Our target is a bacterial protein of the pyridoxamine 5'-phosphate oxidase family.

Target sequence: MLEPKLIEILTTPPDAAVAIATQGRGGAHLVNSWNSYIEVYEGDKLLVPVGRMEQTEKNLREDPRILVTICHRDVEGWHYKGTGFLIRGEGVFVKEGPPYEIIKGRFPWARAALVIKVGEVEQTL

Starting minibinder: SKSEEKEEKEQLEIMASQARSLAYRAAYVLKKAIENGAEPSDLGYYGGVDLKENAKKAREILAEIRKKDPNFPYLDVFEKVLDEVEEVLNNA

The predicted pose of the binder on its target:
Amino acid sequence: MLEPKLIEILTTPPDAAVAIATQGRGGAHLVNSWNSYIEVYEGDKLLVPVGRMEQTEKNLREDPRILVTICHRDVEGWHYKGTGFLIRGEGVFVKEGPPYEIIKGRFPWARAALVIKVGEVEQTL
Amino acid sequence: SKSEEKEEKEQLEIMASQARSLAYRAAYVLKKAIENGAEPSDLGYYGGVDLKENAKKAREILAEIRKKDPNFPYLDVFEKVLDEVEEVLNNA
């Protein structure tokens, strides 16, 4: 199950940038999303709407490992306001089924949902 | 049946997404109203959004989820966001 503090970040405005990293033959590839765009699914998955992300998709087909980072200035951390997370998991793009339907319903422009099965979650501040 | 149970759980995920979105919207609009210097008496309705109604709808959905699956994850986190919104609105 995902850490409640992470869910709080995803549910607390304002929008905070999310960085999503995948591994390709030429090195790491990064794209961005927003905390407000990310859905939690089945307690251990994150759903991300996909617009382009073509290199991300290609990378995940060859190596499903994915890293995600997010910080939020207005969510309380260990000692001060401001906290963040490093998330490790495996990702796949889907174009049908309930995760896709949830994403497509919120984001009509999405061509797919990125489903991240979360393995490790580390609070960083 | 197993198929019916799976469909019910999937519907609860859709409902949870809807409730979280309403909670986020209410919190977002409230934060914007405060940042823009809205009068305390105007915080409940700002930018064409009825914040109390959004929070009420979110709570109704969360209550329905809890009735159908008392162990559905993270409902208390969504409710905390709503509690904070309503605290500001009730003290305005």
């Amino acid at each position: 199950m995902l850490e409640p503090k992470l869910i709080e970040i995803l549910t607390t405005p304002p929008d905070a940038a999310v960085a999503i990293a995948t591994q390709g033959r030429g090195g790491a590839h990064l794209v961005n999303s927003w905390n407000s765009y990310i859905e939690v699914y089945e307690g251990d998955k994150l759903l991300v709407p996909v617009g382009r992300m073509e290199q991300t998709e290609k990378n995940l087909r060859e190596d499903p490992r994915i890293l995600v980072t997010i910080c939020h200035r207005d969510v309380e951390g260990w000692h001060y306001k401001g906290t963040g997370f490093l998330i490790r998991g495996e990702g796949v793009f889907v174009k049908e089924g309930p995760p896709y339907e949830i994403i497509k319903g919120r984001f009509p422009w999405a061509r797919a949902a990125l489903v991240i099965k979360v393995g490790e979650v580390e609070q960083t501040l | 049946s197993k198929s019916e149970e799976k469909e019910e759980k999937e519907q609860l995920e859709i409902m949870a997404s809807q409730a979280r979105s309403l909670a986020y919207r209410a919190a977002y609009v409230l934060k914007k109203a405060i940042e823009n210097g809205a009068e305390p008496s105007d915080l409940g309705y700002y930018g064409g959004v009825d914040l109390k109604e959004n929070a009420k709808k979110a709570r109704e959905i969360l209550a329905e989820i809890r009735k159908k699956d008392p162990n559905f994850p993270y409902l208390d986190v969504f409710e905390k966001v709503l509690d904070e919104v309503e605290e500001v609105l009730n003290n305005a």

All structures and outcomes here are computed rather than measured, so the effects on binding are predictions that no experiment has tested.

We begin with two swaps in the binder's first helix, S21F and Y24N. Ser21 only grazes the target's Glu39 and Arg106, while Tyr24 lies against target Thr11, Thr12, Pro13 and Ser36 and hydrogen-bonds to Asp15. This candidate ranks worse than the start. Phe21 rests on Arg106, but Asn24 reaches only Thr11, and the binder's Arg20 trades its backbone partners for another. The shorter side chain at 24 probably leaves too much surface uncovered.

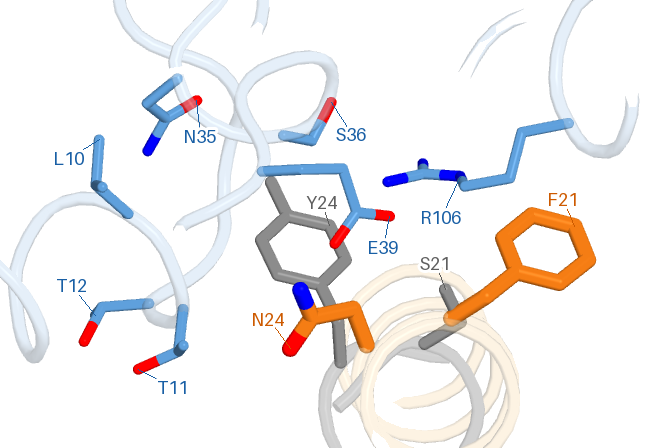
Y24N and S21F near target Thr11, Ser36 and Arg106, with old side chains in gray, new ones in orange and target residues in blue. Only one of the repeated predictions is pictured each time, with dashes for its possible hydrogen bonds; the text counts only contacts that most of the models share.

Next come R20E and V81T. The binder's Arg20 forms a salt bridge with target Glu39 and hydrogen-bonds to the backbone of Leu10 and Ile38, and both it and Val81 touch target Thr11. Predicted affinity decreases sharply. The model cannot place this binder reliably, plausibly because a glutamate would repel Glu39 and cannot donate those hydrogen bonds.

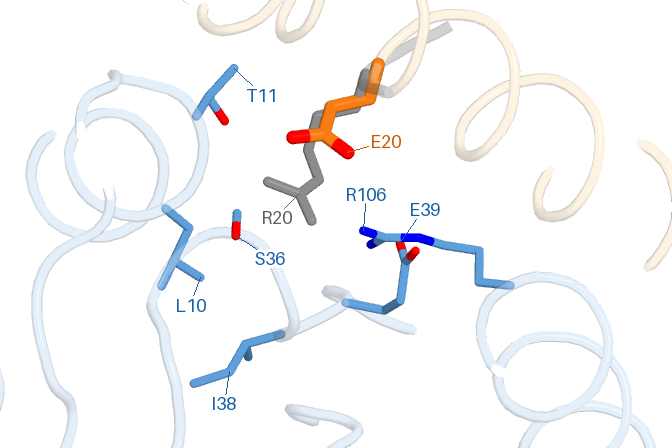
R20E overlaid on the earlier pose, near target Leu10, Ile38 and Glu39.

Now consider E10M and Y74F. On the binder, Glu10 touches the target's Pro98, while Tyr74, in a loop, sits among target Met1, Leu2, Ile7, Val40 and Gly43 and hydrogen-bonds to the backbone of Leu2 and Gly43. The predicted effect is positive, and this candidate becomes the current lead. Met10 extends to target Glu101, and Phe74 gives up the hydrogen bonds but adds Pro4. Both sites may suit nonpolar side chains, though we cannot divide the credit.

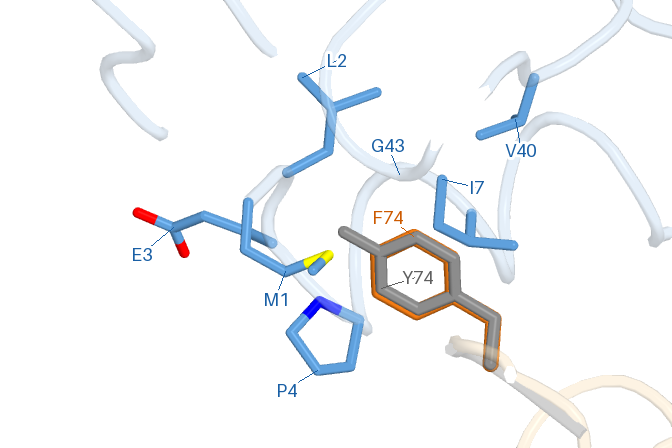
Y74F among target Met1, Leu2, Pro4, Ile7, Val40 and Gly43.

To that design we apply S17H and F74M. Ser17 hydrogen-bonds to the target's Glu39, and Phe74 occupies the largely hydrophobic patch we just met. The pair comes out far behind in the prediction, with no dependable binding arrangement. Histidine may crowd a spot suited to serine, or flexible methionine may be a poor substitute for a flat ring.

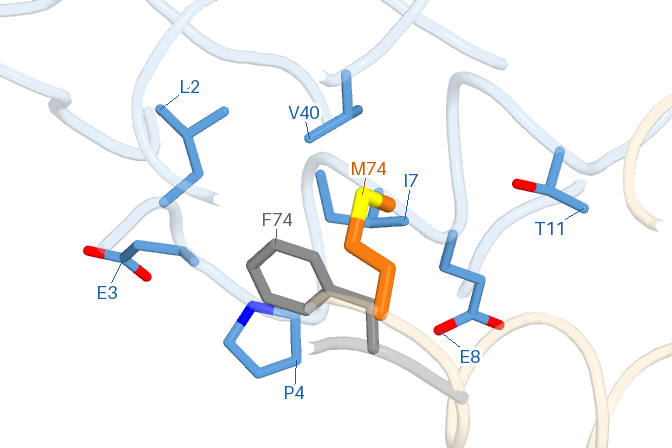
F74M overlaid on the earlier pose, near target Leu2, Pro4, Ile7 and Val40.

What about K31A with F74P? The binder's Lys31 touches target Pro14 and pairs with target Asp74, while the binder's own residue 74 covers the patch around Ile7 and Val40. This candidate ranks much worse, and its placement is uncertain. Alanine cannot make the salt bridge, and proline is smaller than phenylalanine and constrains the loop, so either could be responsible.

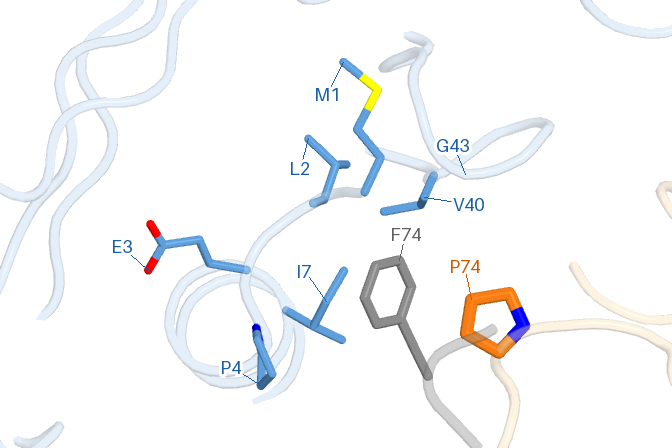
F74P beside target Met1, Leu2, Ile7 and Val40.

Y24L and F78V change two aromatic residues: Tyr24, which spans the target from Thr11 to Asp15, and Phe78, in the binder's third helix, which leans on target Ile7. Predicted affinity decreases relative to the current lead. Leu24 retains only Thr11, and Val78 has no consistent partner. Hydrophobic character alone seems insufficient when the side chains lack the reach.

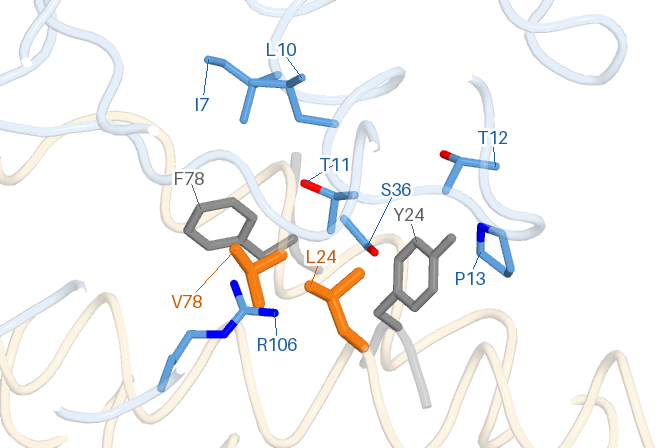
Y24L and F78V with target Ile7, Thr11, Pro13 and Ser36.

We turn to F74E and V81Q, at the binder residues that meet the target's Val40 patch and Thr11, respectively. Here the predicted effect is strongly negative, and no trustworthy complex emerges. Burying a carboxylate among nonpolar residues is likely to be costly, although the longer glutamine at 81 could contribute too.

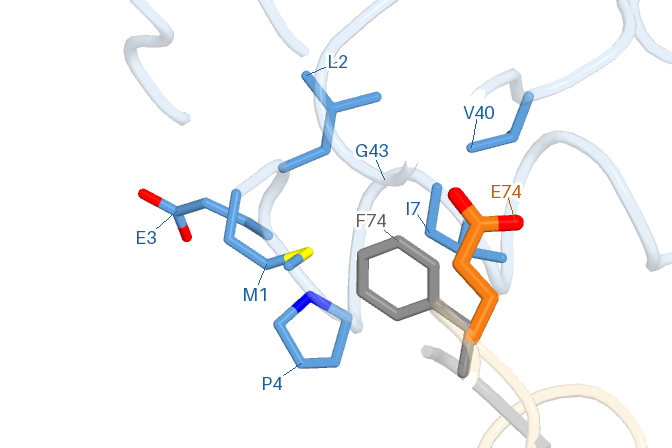
F74E overlaid on the earlier pose, among target Leu2, Ile7, Val40 and Gly43.

Take E13H together with Y28W. The binder's Glu13 lies against target Tyr41 and hydrogen-bonds to the backbone of Glu42, while Tyr28 rests on target Pro13. This candidate comes out ahead in the prediction and takes over as the current lead. His13 keeps the hydrogen bond and now also presses against Glu42 and Ile102, and Trp28 spreads across target Pro13, Pro14 and Asp15. Wider coverage may explain the gain, as may removing a negative charge beside Glu42.

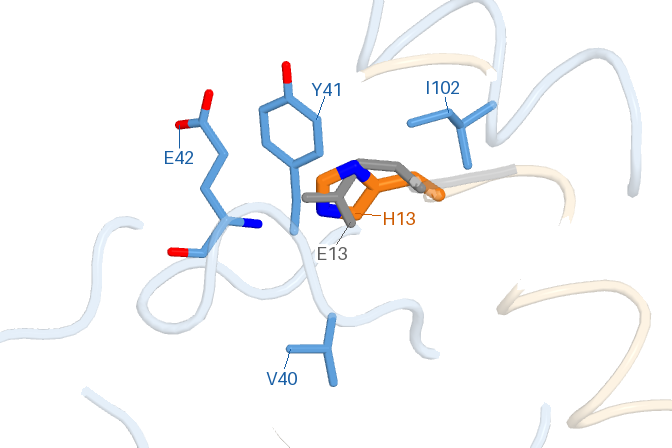
E13H with target Val40, Tyr41, Glu42 and Ile102.

With both swaps carried forward, we try H13V and P73L. His13 has the contacts just described, and the binder's Pro73 touches target Gly43. The result ranks far worse, leaving the model unsure where the binder sits. Valine has no side-chain group for hydrogen bonding, and losing proline might loosen the loop that presents Phe74.

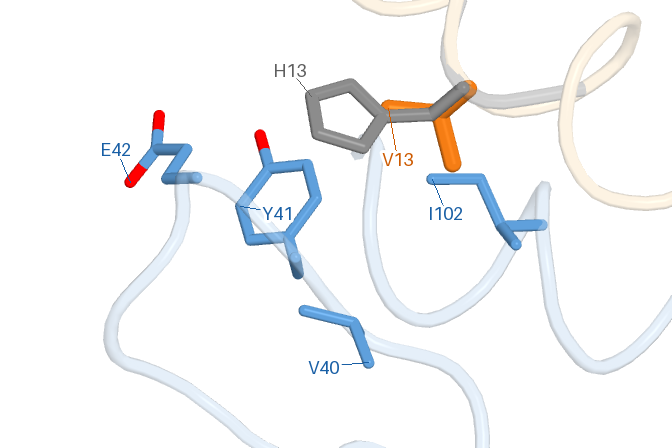
H13V overlaid on the earlier pose, near target Tyr41, Glu42 and Ile102.

The next candidate carries Y24F and W28Y. In the current lead, Tyr24 hydrogen-bonds to target Asp15 and the backbone of Pro14 and Asp15, and Trp28 covers Pro13 through Asp15. The candidate falls behind in the prediction. Phe24 preserves the ring's packing but loses the hydrogen bonds, and Tyr28 no longer reaches Asp15. That suggests the hydroxyl at 24 matters, though this pair cannot isolate it.

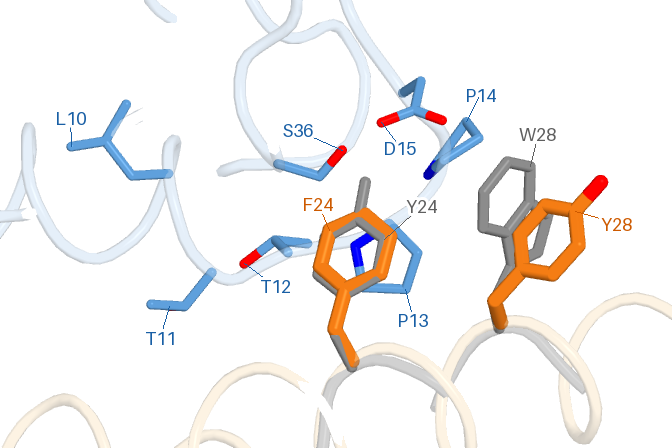
Y24F and W28Y along target Thr11, Thr12, Pro13, Pro14 and Asp15.

K6W and V81F both add bulk to the binder. Lys6 lies against the target's Pro98, and Val81 by now only brushes Thr11. Predicted affinity drops steeply, and the model finds no convincing way to dock the binder. A large ring may not fit at one of these sites, but the contacts do not tell us which.

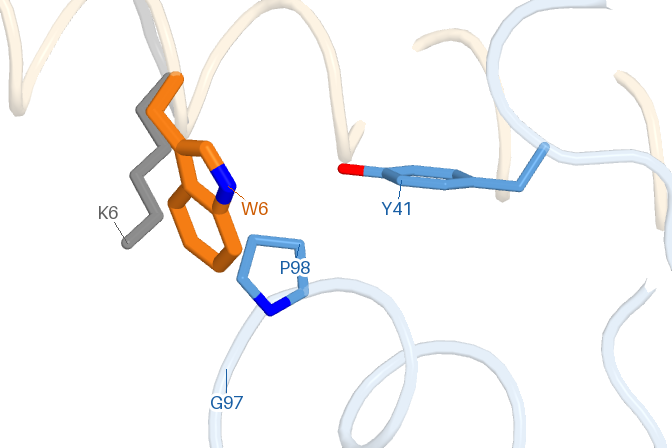
K6W overlaid on the earlier pose, near target Tyr41, Gly97 and Pro98.

Then we have M10L and F78W. Met10 stretches over target Pro98, Glu101 and Ile102, while Phe78 meets target Ile7 and Thr11. This pair ranks much worse than the current lead. Leu10 holds only Ile102, Trp78 holds only Ile7, and the binder shifts, taking its Tyr24 off target Thr12 and Pro13. Altered shape at either site probably disturbs the fit farther along the interface.

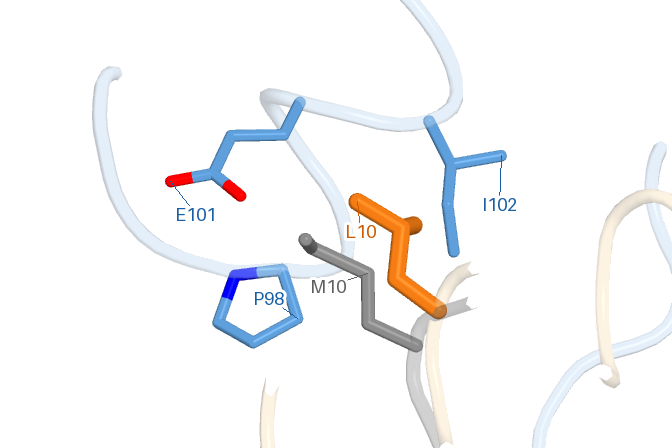
M10L facing target Pro98, Glu101 and Ile102.

M10F revisits that position facing the target's Pro98, Glu101 and Ile102, this time with K80Q, where the binder's lysine forms a salt bridge with target Glu8. The candidate lands far behind in the prediction, without a credible pose. Phenylalanine may be too rigid to follow the surface as methionine does, and glutamine gives up the charge pairing.

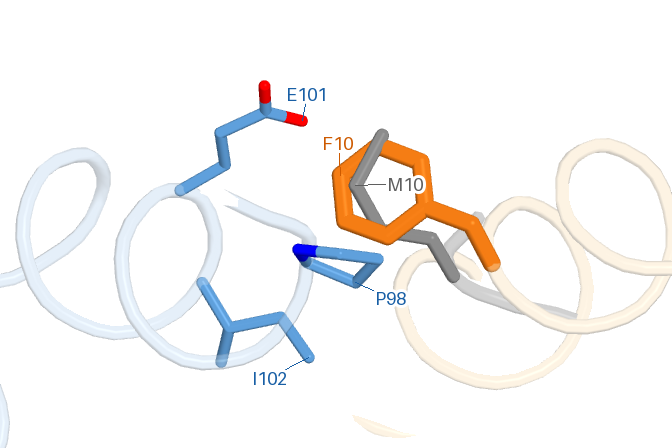
M10F beside target Pro98, Glu101 and Ile102.

Two familiar swaps now appear together, W28Y and V81T. Trp28 covers target Pro13 through Asp15, and Val81 makes only glancing contact with target Thr11. The ranking is essentially unchanged, so we keep the current lead. Tyr28 still covers both prolines, and Thr81 settles against Thr11. Unless their effects cancel, both swaps are tolerated, which points to R20E and Y24F as the likelier causes of the earlier losses, and to His13 as the likelier source of the gain it shared with Trp28.

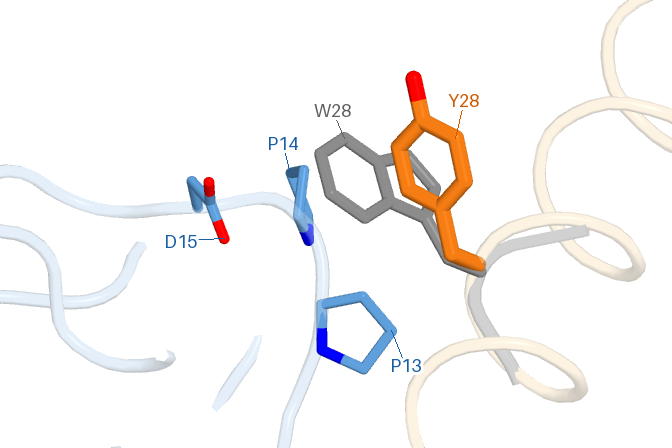
W28Y over target Pro13, Pro14 and Asp15.

Consider I14M and K31L. The binder's Ile14 only skims target Ile102, whereas Lys31 touches target Pro13, hydrogen-bonds to its backbone and pairs with Asp74. The predicted effect is heavily negative, and the binder's position is unresolved. Leucine can make neither polar interaction, which fits the result with alanine at 31, though each came with a second swap.

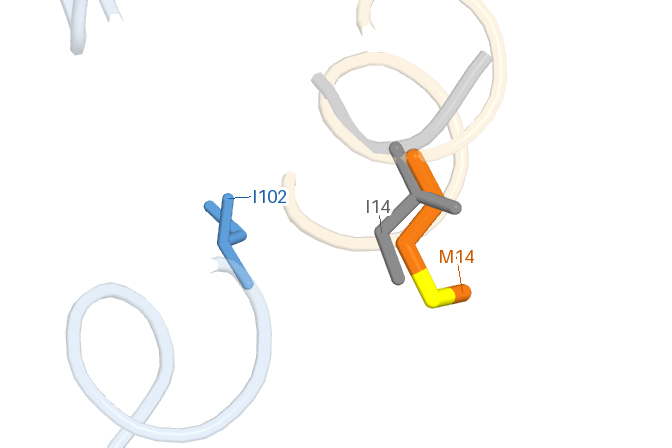
I14M overlaid on the earlier pose, beside target Ile102.

Now take Y24Q and F74I. Tyr24 packs and hydrogen-bonds along the target's Thr11 to Asp15 stretch, and Phe74 nestles among target Met1, Leu2, Pro4, Ile7, Val40 and Gly43. Predicted affinity decreases greatly, with no reliable complex to inspect. Both positions lose an aromatic ring, and it seems that polarity at 24 and hydrophobicity at 74 do not together make up for that.

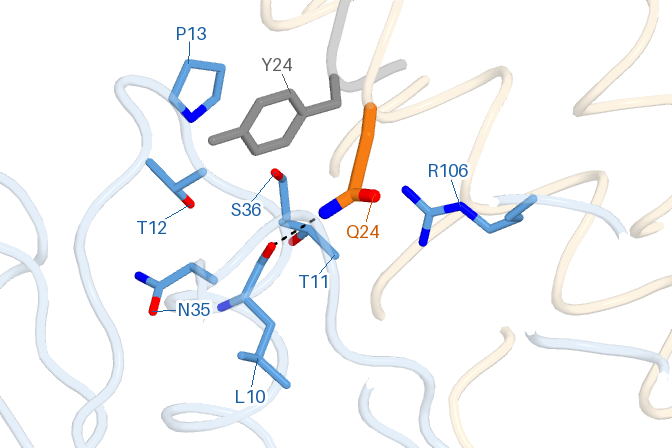
Y24Q near target Thr11, Thr12, Pro13 and Ser36.

The best design overall therefore carries E10M, E13H, Y28W and Y74F. It ranks far better than the start, and its interface is predicted with confidence.

Final sequence: SKSEEKEEKMQLHIMASQARSLAYRAAWVLKKAIENGAEPSDLGYYGGVDLKENAKKAREILAEIRKKDPNFPFLDVFEKVLDEVEEVLNNA

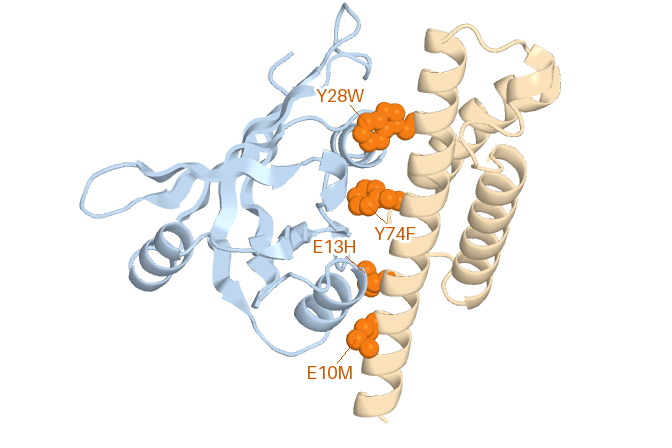
The final complex, with the target in pale blue, the binder in pale orange and the side chains that differ from the start as orange spheres.

So what does this target want from a binder? The predictions favor a tyrosine at binder position 24, with its ring against target Thr11 to Pro13 and its hydroxyl available to Asp15, and an aromatic ring at 74, phenylalanine in the best design, on the patch around Ile7 and Val40. They favor flexible methionine at 10 over the target's Pro98 and Ile102, histidine at 13 beside Tyr41 and Glu42, and phenylalanine at 78 against Ile7. Position 28 appears to accept tryptophan or tyrosine over the target's prolines.

Around this packing, the favored designs keep positive charges facing the target's acids: Arg20 with Glu39, Lys31 with Asp74 and Lys80 with Glu8. They also keep a small hydrogen-bonding serine at 17. Since every swap came in a pair, these preferences are inferences, but the predictions argue against removing the rings at 24 and 74, putting negative charge at 20 or 74, stripping away the salt bridges, or forcing larger side chains into positions such as 78 and 81.